# Reading a minibinder interface on a Bacillales cytoplasmic protein

The surface this binder covers is mostly helical, with aromatic and aliphatic side chains set among many acidic ones and a short stretch of strand and loop alongside. It belongs to a cytoplasmic protein from Bacillales, and the binder is a helical miniprotein of 67 residues.

Target sequence: MNEIKLNSIYQQIAQTINETIPEEWSKVLMYGEIAEGTGTAFFFYYTSKSEVPIYSHDIPEIYSFNEEEYDKLWYQLLDELKLLSDEFKNNNQEQWTNLTFTLENTGKFKVDYDYEDLSDADDHERRVIWEYTRLGLLPESEYDKSILEEYLKKE

Starting binder sequence: MIIYLASEEGARELLRALMREYGDDIEAIMEGIREIAREQGSPRLERIARRLLFENIKYNWENRRRR

Co-folded model of the target and the binder:
């Protein structure tokens, strides 16, 4: 594994996240998912103003941030995640399907790779569980509450 | 003539119509959302549809020609 290249990719991801957030922040948790030829990403970030994290896809609405500029940064984040996935593939490493990238405003970061087969996974259900397990966020709708309830029974 | 209401259901119908035309080409679908929302004068429709797009459609690199 080429550690210099990996660290370069991690730095690109961190810089893209920082460029996307239009205010001071303290901590970010980003979910990234890569499958064969497809992917998605989102993140939540904390500020000094609240203990409730802000969802990345809400940035254009919250700040009147230019929507096209936000979309370009999102595509850039996806390209960086794909580059990371390709680095694992090119070095014959086990292929992760998703990850959580944790970033502090100091530049400290951590990457948690997950190798679960997502071929038959329900994306919405996984998002509810991820928000709870990673952020402590409780679902608001009765439907989403039932998702979390079923998850907790299996714990 | 089709009018898309500024609601989750209306945005979902818009997204379905754009997916029928553009498949999973998110860039094309996003441009379609912006165009229709502009024609209807409905920035709320655009916001709801963009959220649904990000949450329900994965980016597909096969749709990107080299730039």
């Amino acid at each position: 594994m080429n550690e210099i290249k990996l660290n370069s990719i991690y730095q690109q991801i961190a810089q893209t996240i920082n460029e996307t957030i239009p205010e001071e922040w303290s901590k970010v948790l980003m979910y990234g998912e890569i499958a064969e030829g497809t992917g998605t990403a989102f993140f939540f970030y904390y500020t000094s103003k609240s203990e409730v994290p802000i969802y990345s896809h809400d940035i254009p609405e919250i700040y009147s941030f230019n929507e096209e500029e936000y979309d370009k940064l999102w595509y850039q984040l996806l390209d960086e995640l794909k580059l990371l996935s390709d680095e694992f593939k090119n070095n014959n490493q086990e292929q992760w399907t998703n990850l959580t990238f944790t970033l502090e405003n100091t530049g400290k970061f951590k990457v948690d790779y997950d190798y679960e087969d997502l071929s038959d996974a329900d994306d919405h259900e996984r998002r509810v569980i991820w928000e709870y397990t990673r952020l402590g966020l409780l679902p608001e709708s009765e439907y989403d509450k039932s998702i979390l309830e079923e998850y907790l029974k299996k714990e | 003539m089709i009018i898309y209401l500024a609601s989750e259901e209306g945005a979902r119908e818009l997204l379905r119509a754009l997916m029928r035309e553009y498949g999973d080409d998110i860039e094309a679908i996003m441009e379609g959302i912006r165009e229709i929302a502009r024609e209807q004068g409905s920035p709320r429709l655009e916001r709801i549809a963009r959220r649904l797009l990000f949450e329900n459609i994965k980016y597909n690199w096969e749709n990107r020609r080299r730039r």

Nothing here has been measured: both the structures and the outcomes come from computational prediction. Each round makes one substitution in the binder and compares the result with the incumbent, the best design up to that point.

## Round 1: L5→P

L5→P, in the binder's N-terminal loop, ranks better than the starting design and is carried forward. Neither leucine nor proline keeps up a contact with the target, so the interface offers no explanation. Proline restricts the backbone and may help settle the loop.

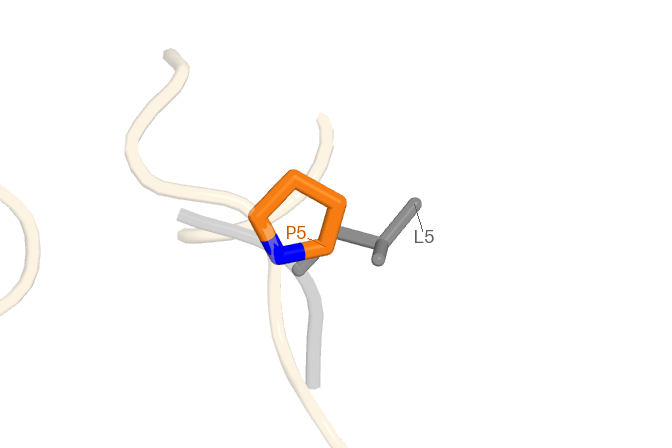
L5→P with the old side chain in gray and the new one in orange; target residues are blue in these close-ups, but none is near enough to appear here. Dashes in these pictures mark polar contacts in a single prediction; some don't hold up in repeat predictions, and the text doesn't count them.

## Round 2: M30→I

Computed binding goes down with M30→I in helix 2, so methionine stays. It rests against target D71, which isoleucine only grazes, and a new contact between binder E55 and target Y55 does not make up the difference. The shorter, β-branched side chain may lack the reach or flexibility to fit here.

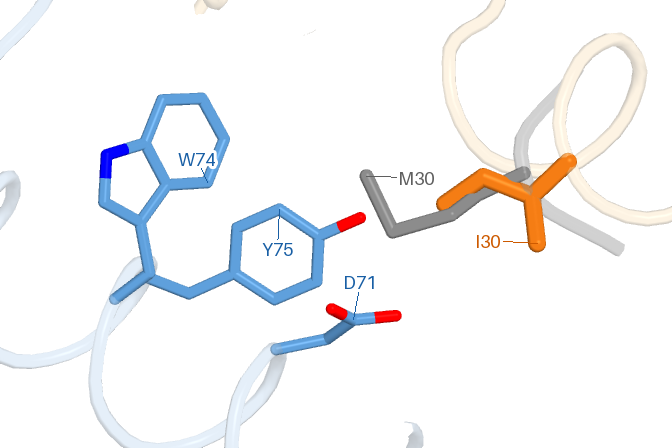
M30→I beside target D71, W74 and Y75.

## Round 3: E27→L

E27→L, also in helix 2, scores far below the incumbent and is dropped. Both side chains lie against target Y75, so the contacts do not account for the loss. Leucine can look like a natural partner for an aromatic ring, but glutamate may suit the site by offering its methylene groups to the ring while its charged tip stays in water.

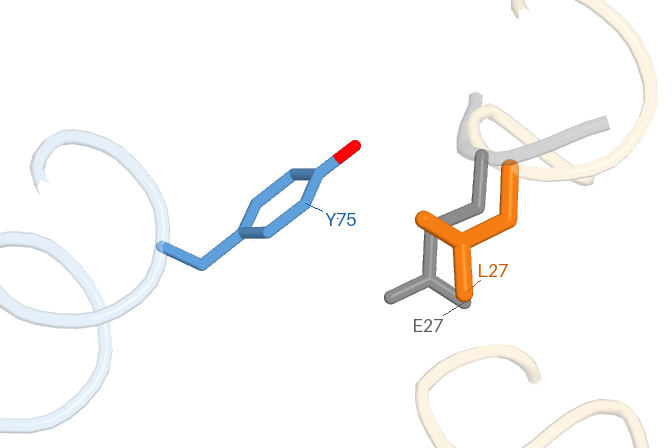
E27→L next to target Y75.

## Round 4: M19→E

M19→E in helix 1 is predicted to be beneficial and joins the incumbent. Position 19 has no lasting contact with the target before or after. Elsewhere, binder M30 now meets target W74 and Y75, and binder I57 gains a backbone hydrogen bond with target T40. The effect is presumably indirect, perhaps a small adjustment in how the helices sit.

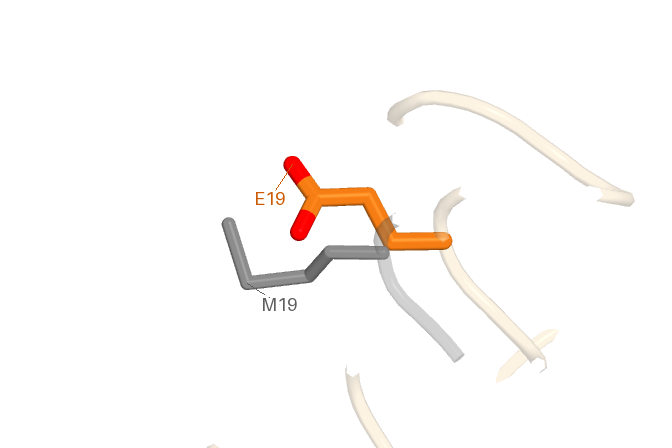
M19→E, with no target residue close enough to draw.

## Round 5: L53→A

With L53→A in helix 3, computed binding goes up sharply, and this variant becomes the incumbent. Neither residue engages the target directly, but the contacts around it shift. On the same helix, binder E46 comes against target E67, binder R50 forms a salt bridge with that glutamate, and binder R51 reaches target Y55. Meanwhile binder M30 loses its contacts with target D71, W74 and Y75.

One reading is that removing bulk lets helix 3 seat more favorably, helped by alanine's strong preference for helices. The M30 contacts are evidently dispensable in this arrangement.

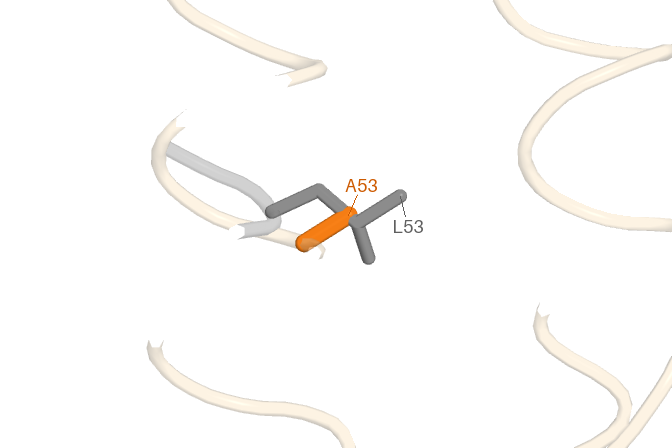
L53→A, with no target residue in drawing range.

## Round 6: I26→M

I26→M in helix 2 is predicted to be neutral, and the incumbent keeps isoleucine. Either side chain sits against target W74. The broad indole ring seems to accept a branched or an unbranched hydrophobic partner.

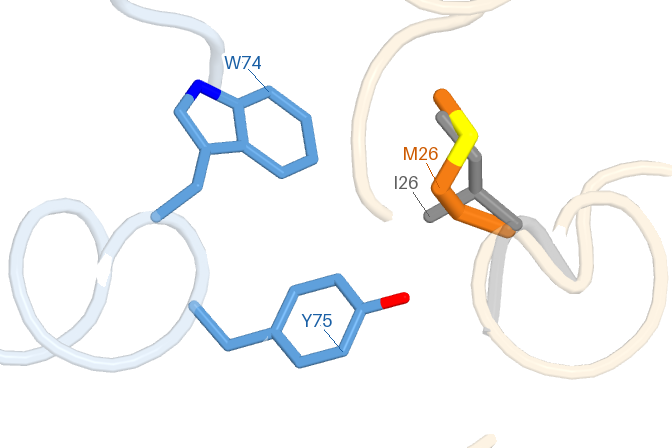
I26→M near target W74 and Y75.

## Round 7: N60→S

N60→S, in the loop leading into helix 4, ranks worse and is set aside. Asparagine fits against target T38, whereas serine only brushes G37 and T38. Binder E55 gains a backbone hydrogen bond with target R127, without rescuing the variant. Serine is polar too, but probably too small to preserve the fit.

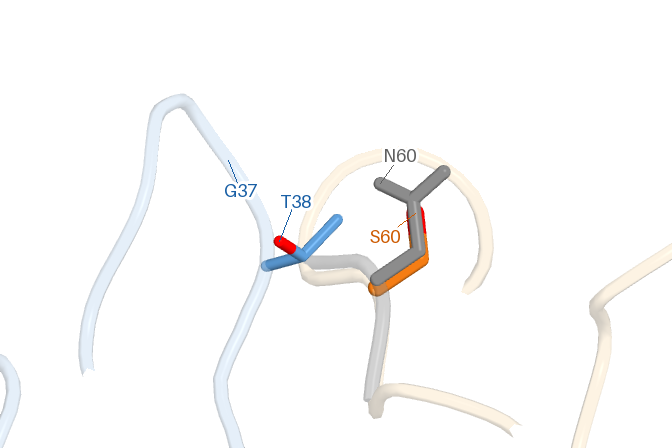
N60→S alongside target G37 and T38.

## Round 8: G32→A

G32→A in helix 2 scores about level with the incumbent and is not adopted. Neither residue makes a persistent target contact. Alanine generally stabilizes a helix relative to glycine, but any such benefit fails to show in the ranking.

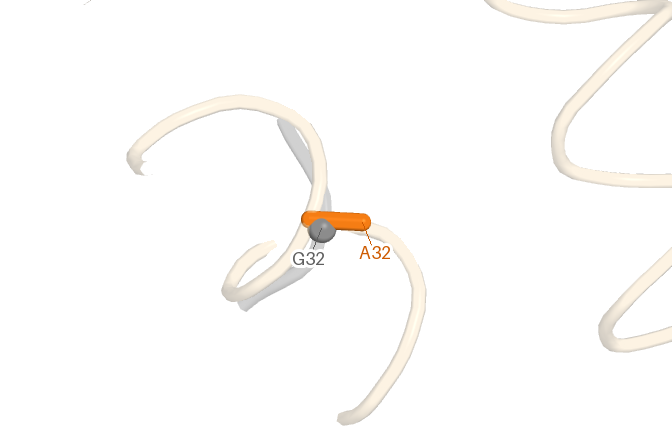
G32→A, with no target residue near enough to show.

## Round 9: E55→Y

Computed binding is essentially unchanged by E55→Y in helix 3, so glutamate remains. It hydrogen-bonds to target Y55 and lies along target R127, forming a salt bridge there. Tyrosine instead hydrogen-bonds to target H124 and leans on H124 and R127, while binder R51 loses touch with target Y55. This looks like an even trade between different sets of interactions.

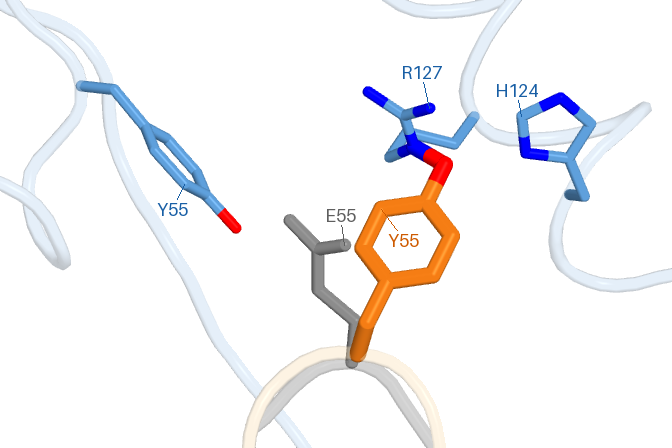
E55→Y among target Y55, H124 and R127.

## Round 10: N60→M

N60→M, back in the loop before helix 4, is predicted to be deleterious and is discarded. Like serine, methionine makes only glancing contact with target G37 and T38. Since a smaller polar residue and a longer nonpolar one both lose the close fit to T38, asparagine's particular combination of shape and polarity may be what matters.

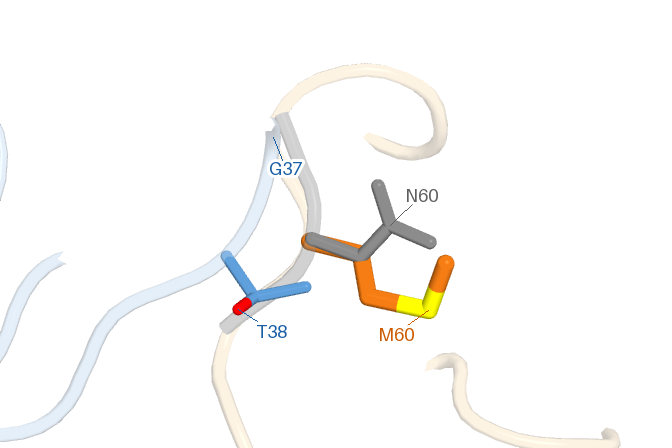
N60→M beside target G37 and T38.

## Round 11: Y59→V

Y59→V in the same loop ranks far worse, and tyrosine is retained. The main-chain hydrogen bond to target G39 survives, as does contact with target L78, but valine touches target W74 where tyrosine reaches Y75. That points to the side chain as the likely cause: a small branched residue cannot cover this hydrophobic surface as an aromatic ring does.

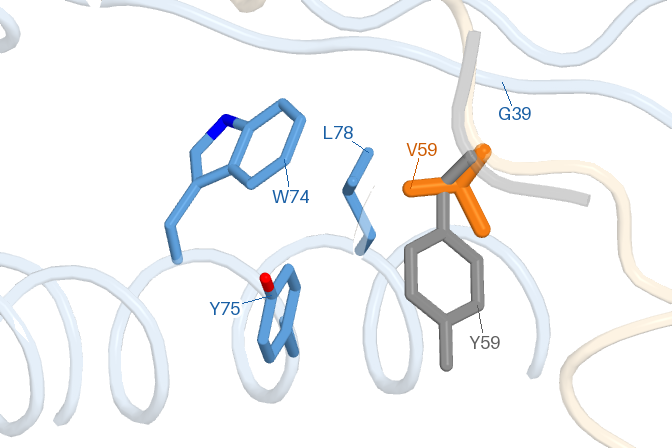
Y59→V with target G39, W74, Y75 and L78.

## Round 12: R47→N

R47→N in helix 3 makes no appreciable difference to the ranking, and the incumbent stands. Arginine forms a salt bridge with target E61; asparagine stays against that residue and hydrogen-bonds to it. A neutral donor appears to serve this carboxylate about as well as a positive charge.

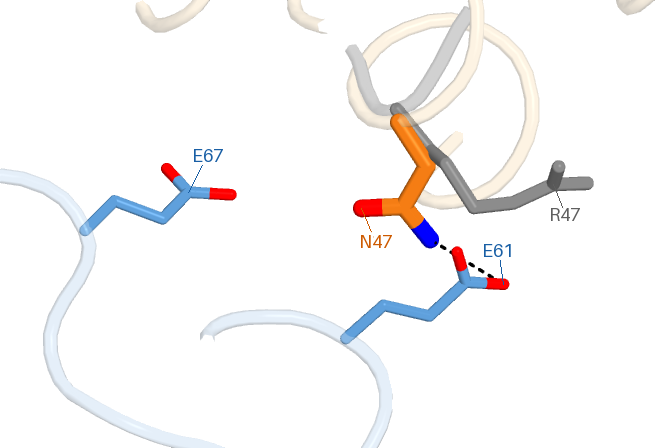
R47→N near target E61 and E67.

## Round 13: R64→K

The prediction for R64→K in helix 4 is neutral, so arginine stays. Both residues form a salt bridge with target D79, which suggests that this contact has no special need for arginine's guanidinium group.

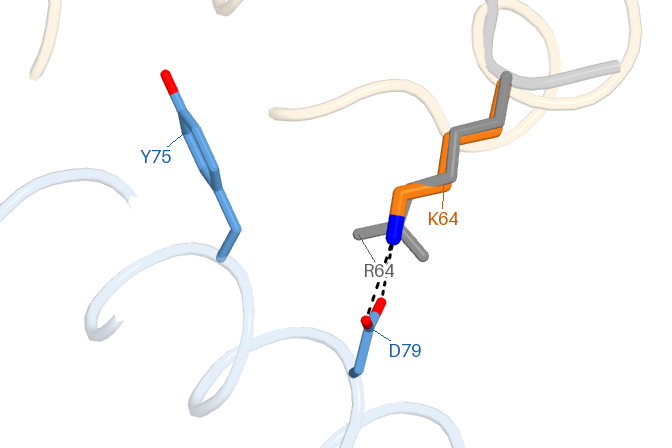
R64→K with target Y75 and D79.

## Round 14: R51→K

R51→K in helix 3 ranks alongside the incumbent and is not carried forward. Lysine preserves the salt bridge to target D58 and the contact with target Y55, against which binder E55 now also rests. A long aliphatic stem with a positive tip seems sufficient in either form.

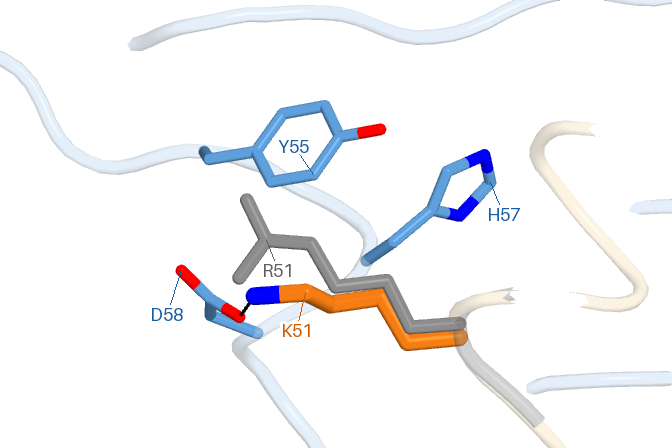
R51→K beside target Y55, H57 and D58.

## Round 15: K58→H

Computed binding holds steady with K58→H, in the loop after helix 3, and lysine is kept. Its salt bridges to target E33 and D123 give way to a histidine hydrogen bond with D123 and close contact with target G39, T40 and D123. Binder E31 also comes near the like charge of target E68. The new polar and packing contacts may roughly offset what is lost.

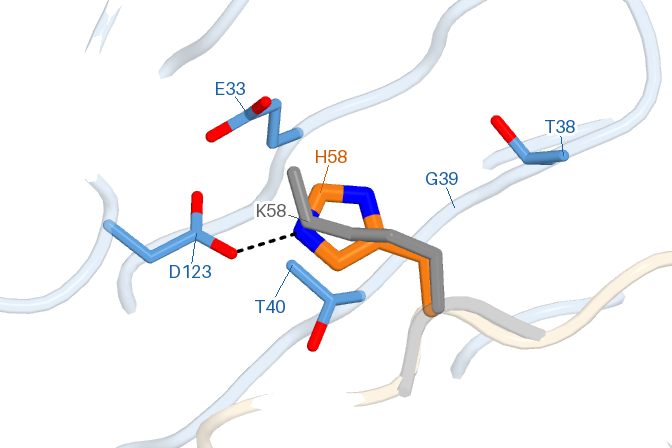
K58→H among target E33, T38, G39, T40 and D123.

## Round 16: I3→V

I3→V in the N-terminal loop scores about the same as the incumbent, which is left unchanged. Neither residue is in sustained contact with the target, so trimming a single carbon plausibly has little to disturb.

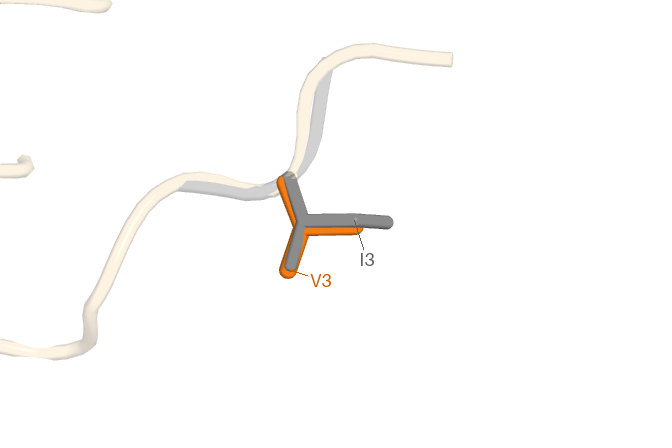
I3→V, with no target residue close enough to appear.

## Round 17: K58→L

K58→L, in the loop after helix 3, scores far below the incumbent and is rejected. The salt bridges to target E33 and D123 disappear, and the binder is modelled in a different pose, with leucine against target A14 and G107. Unlike lysine or histidine, leucine has no polar group to offer the carboxylates, which may be why the original placement is no longer favored.

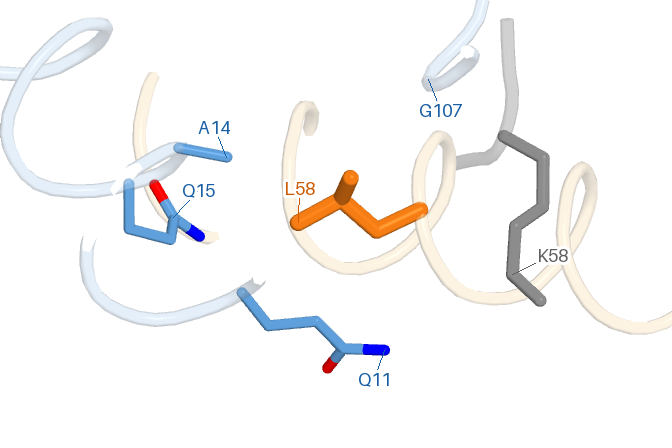
K58→L with the old binder overlaid on the new pose, showing target Q11, A14, Q15 and G107.

## The resulting design and the target's preferences

The best design of the series carries L5→P/M19→E/L53→A. It ranks far better than the start, and its interface is predicted with confidence.

Final binder sequence: MIIYPASEEGARELLRALEREYGDDIEAIMEGIREIAREQGSPRLERIARRLAFENIKYNWENRRRR

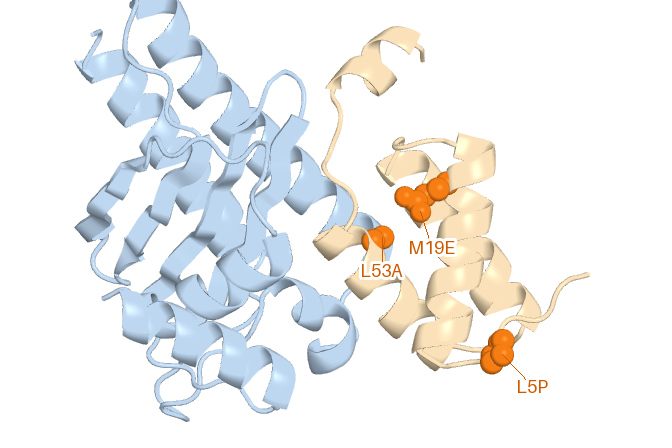
The whole final complex, with the target in pale blue, the binder in pale orange and the side chains that differ from the start as orange spheres.

The predictions favor a binder that covers the target's hydrophobic patch with large rings. Binder F54 meets target H57, Y70 and W74, while binder Y59 covers Y75 and L78. Binder W61 lies between the target's I34 and G37–G39 segment and its L78 and K82, and hydrogen-bonds to D79. The backbones of Y59 and W61 also pair with target G39 and G37, respectively. Of these aromatics only Y59 is varied, so the roles of F54 and W61 rest on the modelled structure alone. Nearby, binder position 26 accepts isoleucine or methionine, while E27 and N60 are preferred over the replacements tried.

Around that patch, the predictions favor positive charges or hydrogen-bond donors facing the target's acids. Binder position 47 takes arginine or asparagine opposite E61, positions 51 and 64 take arginine or lysine opposite D58 and D79, and position 58 takes lysine or histidine opposite D123. Binder R38 and R50, both untested, form salt bridges with target E67, and R50 also with D71. Binder position 55 can meet target R127 with glutamate or tyrosine.

The binder changes to avoid, according to the predictions, are leucine at 27 or 58 and valine at 59, followed by serine or methionine at 60 and, at least in the early background, isoleucine at 30. The favored P5, E19 and A53 all lack sustained target contact, so the positions that may shape and seat the binder deserve as much attention as those that touch this target.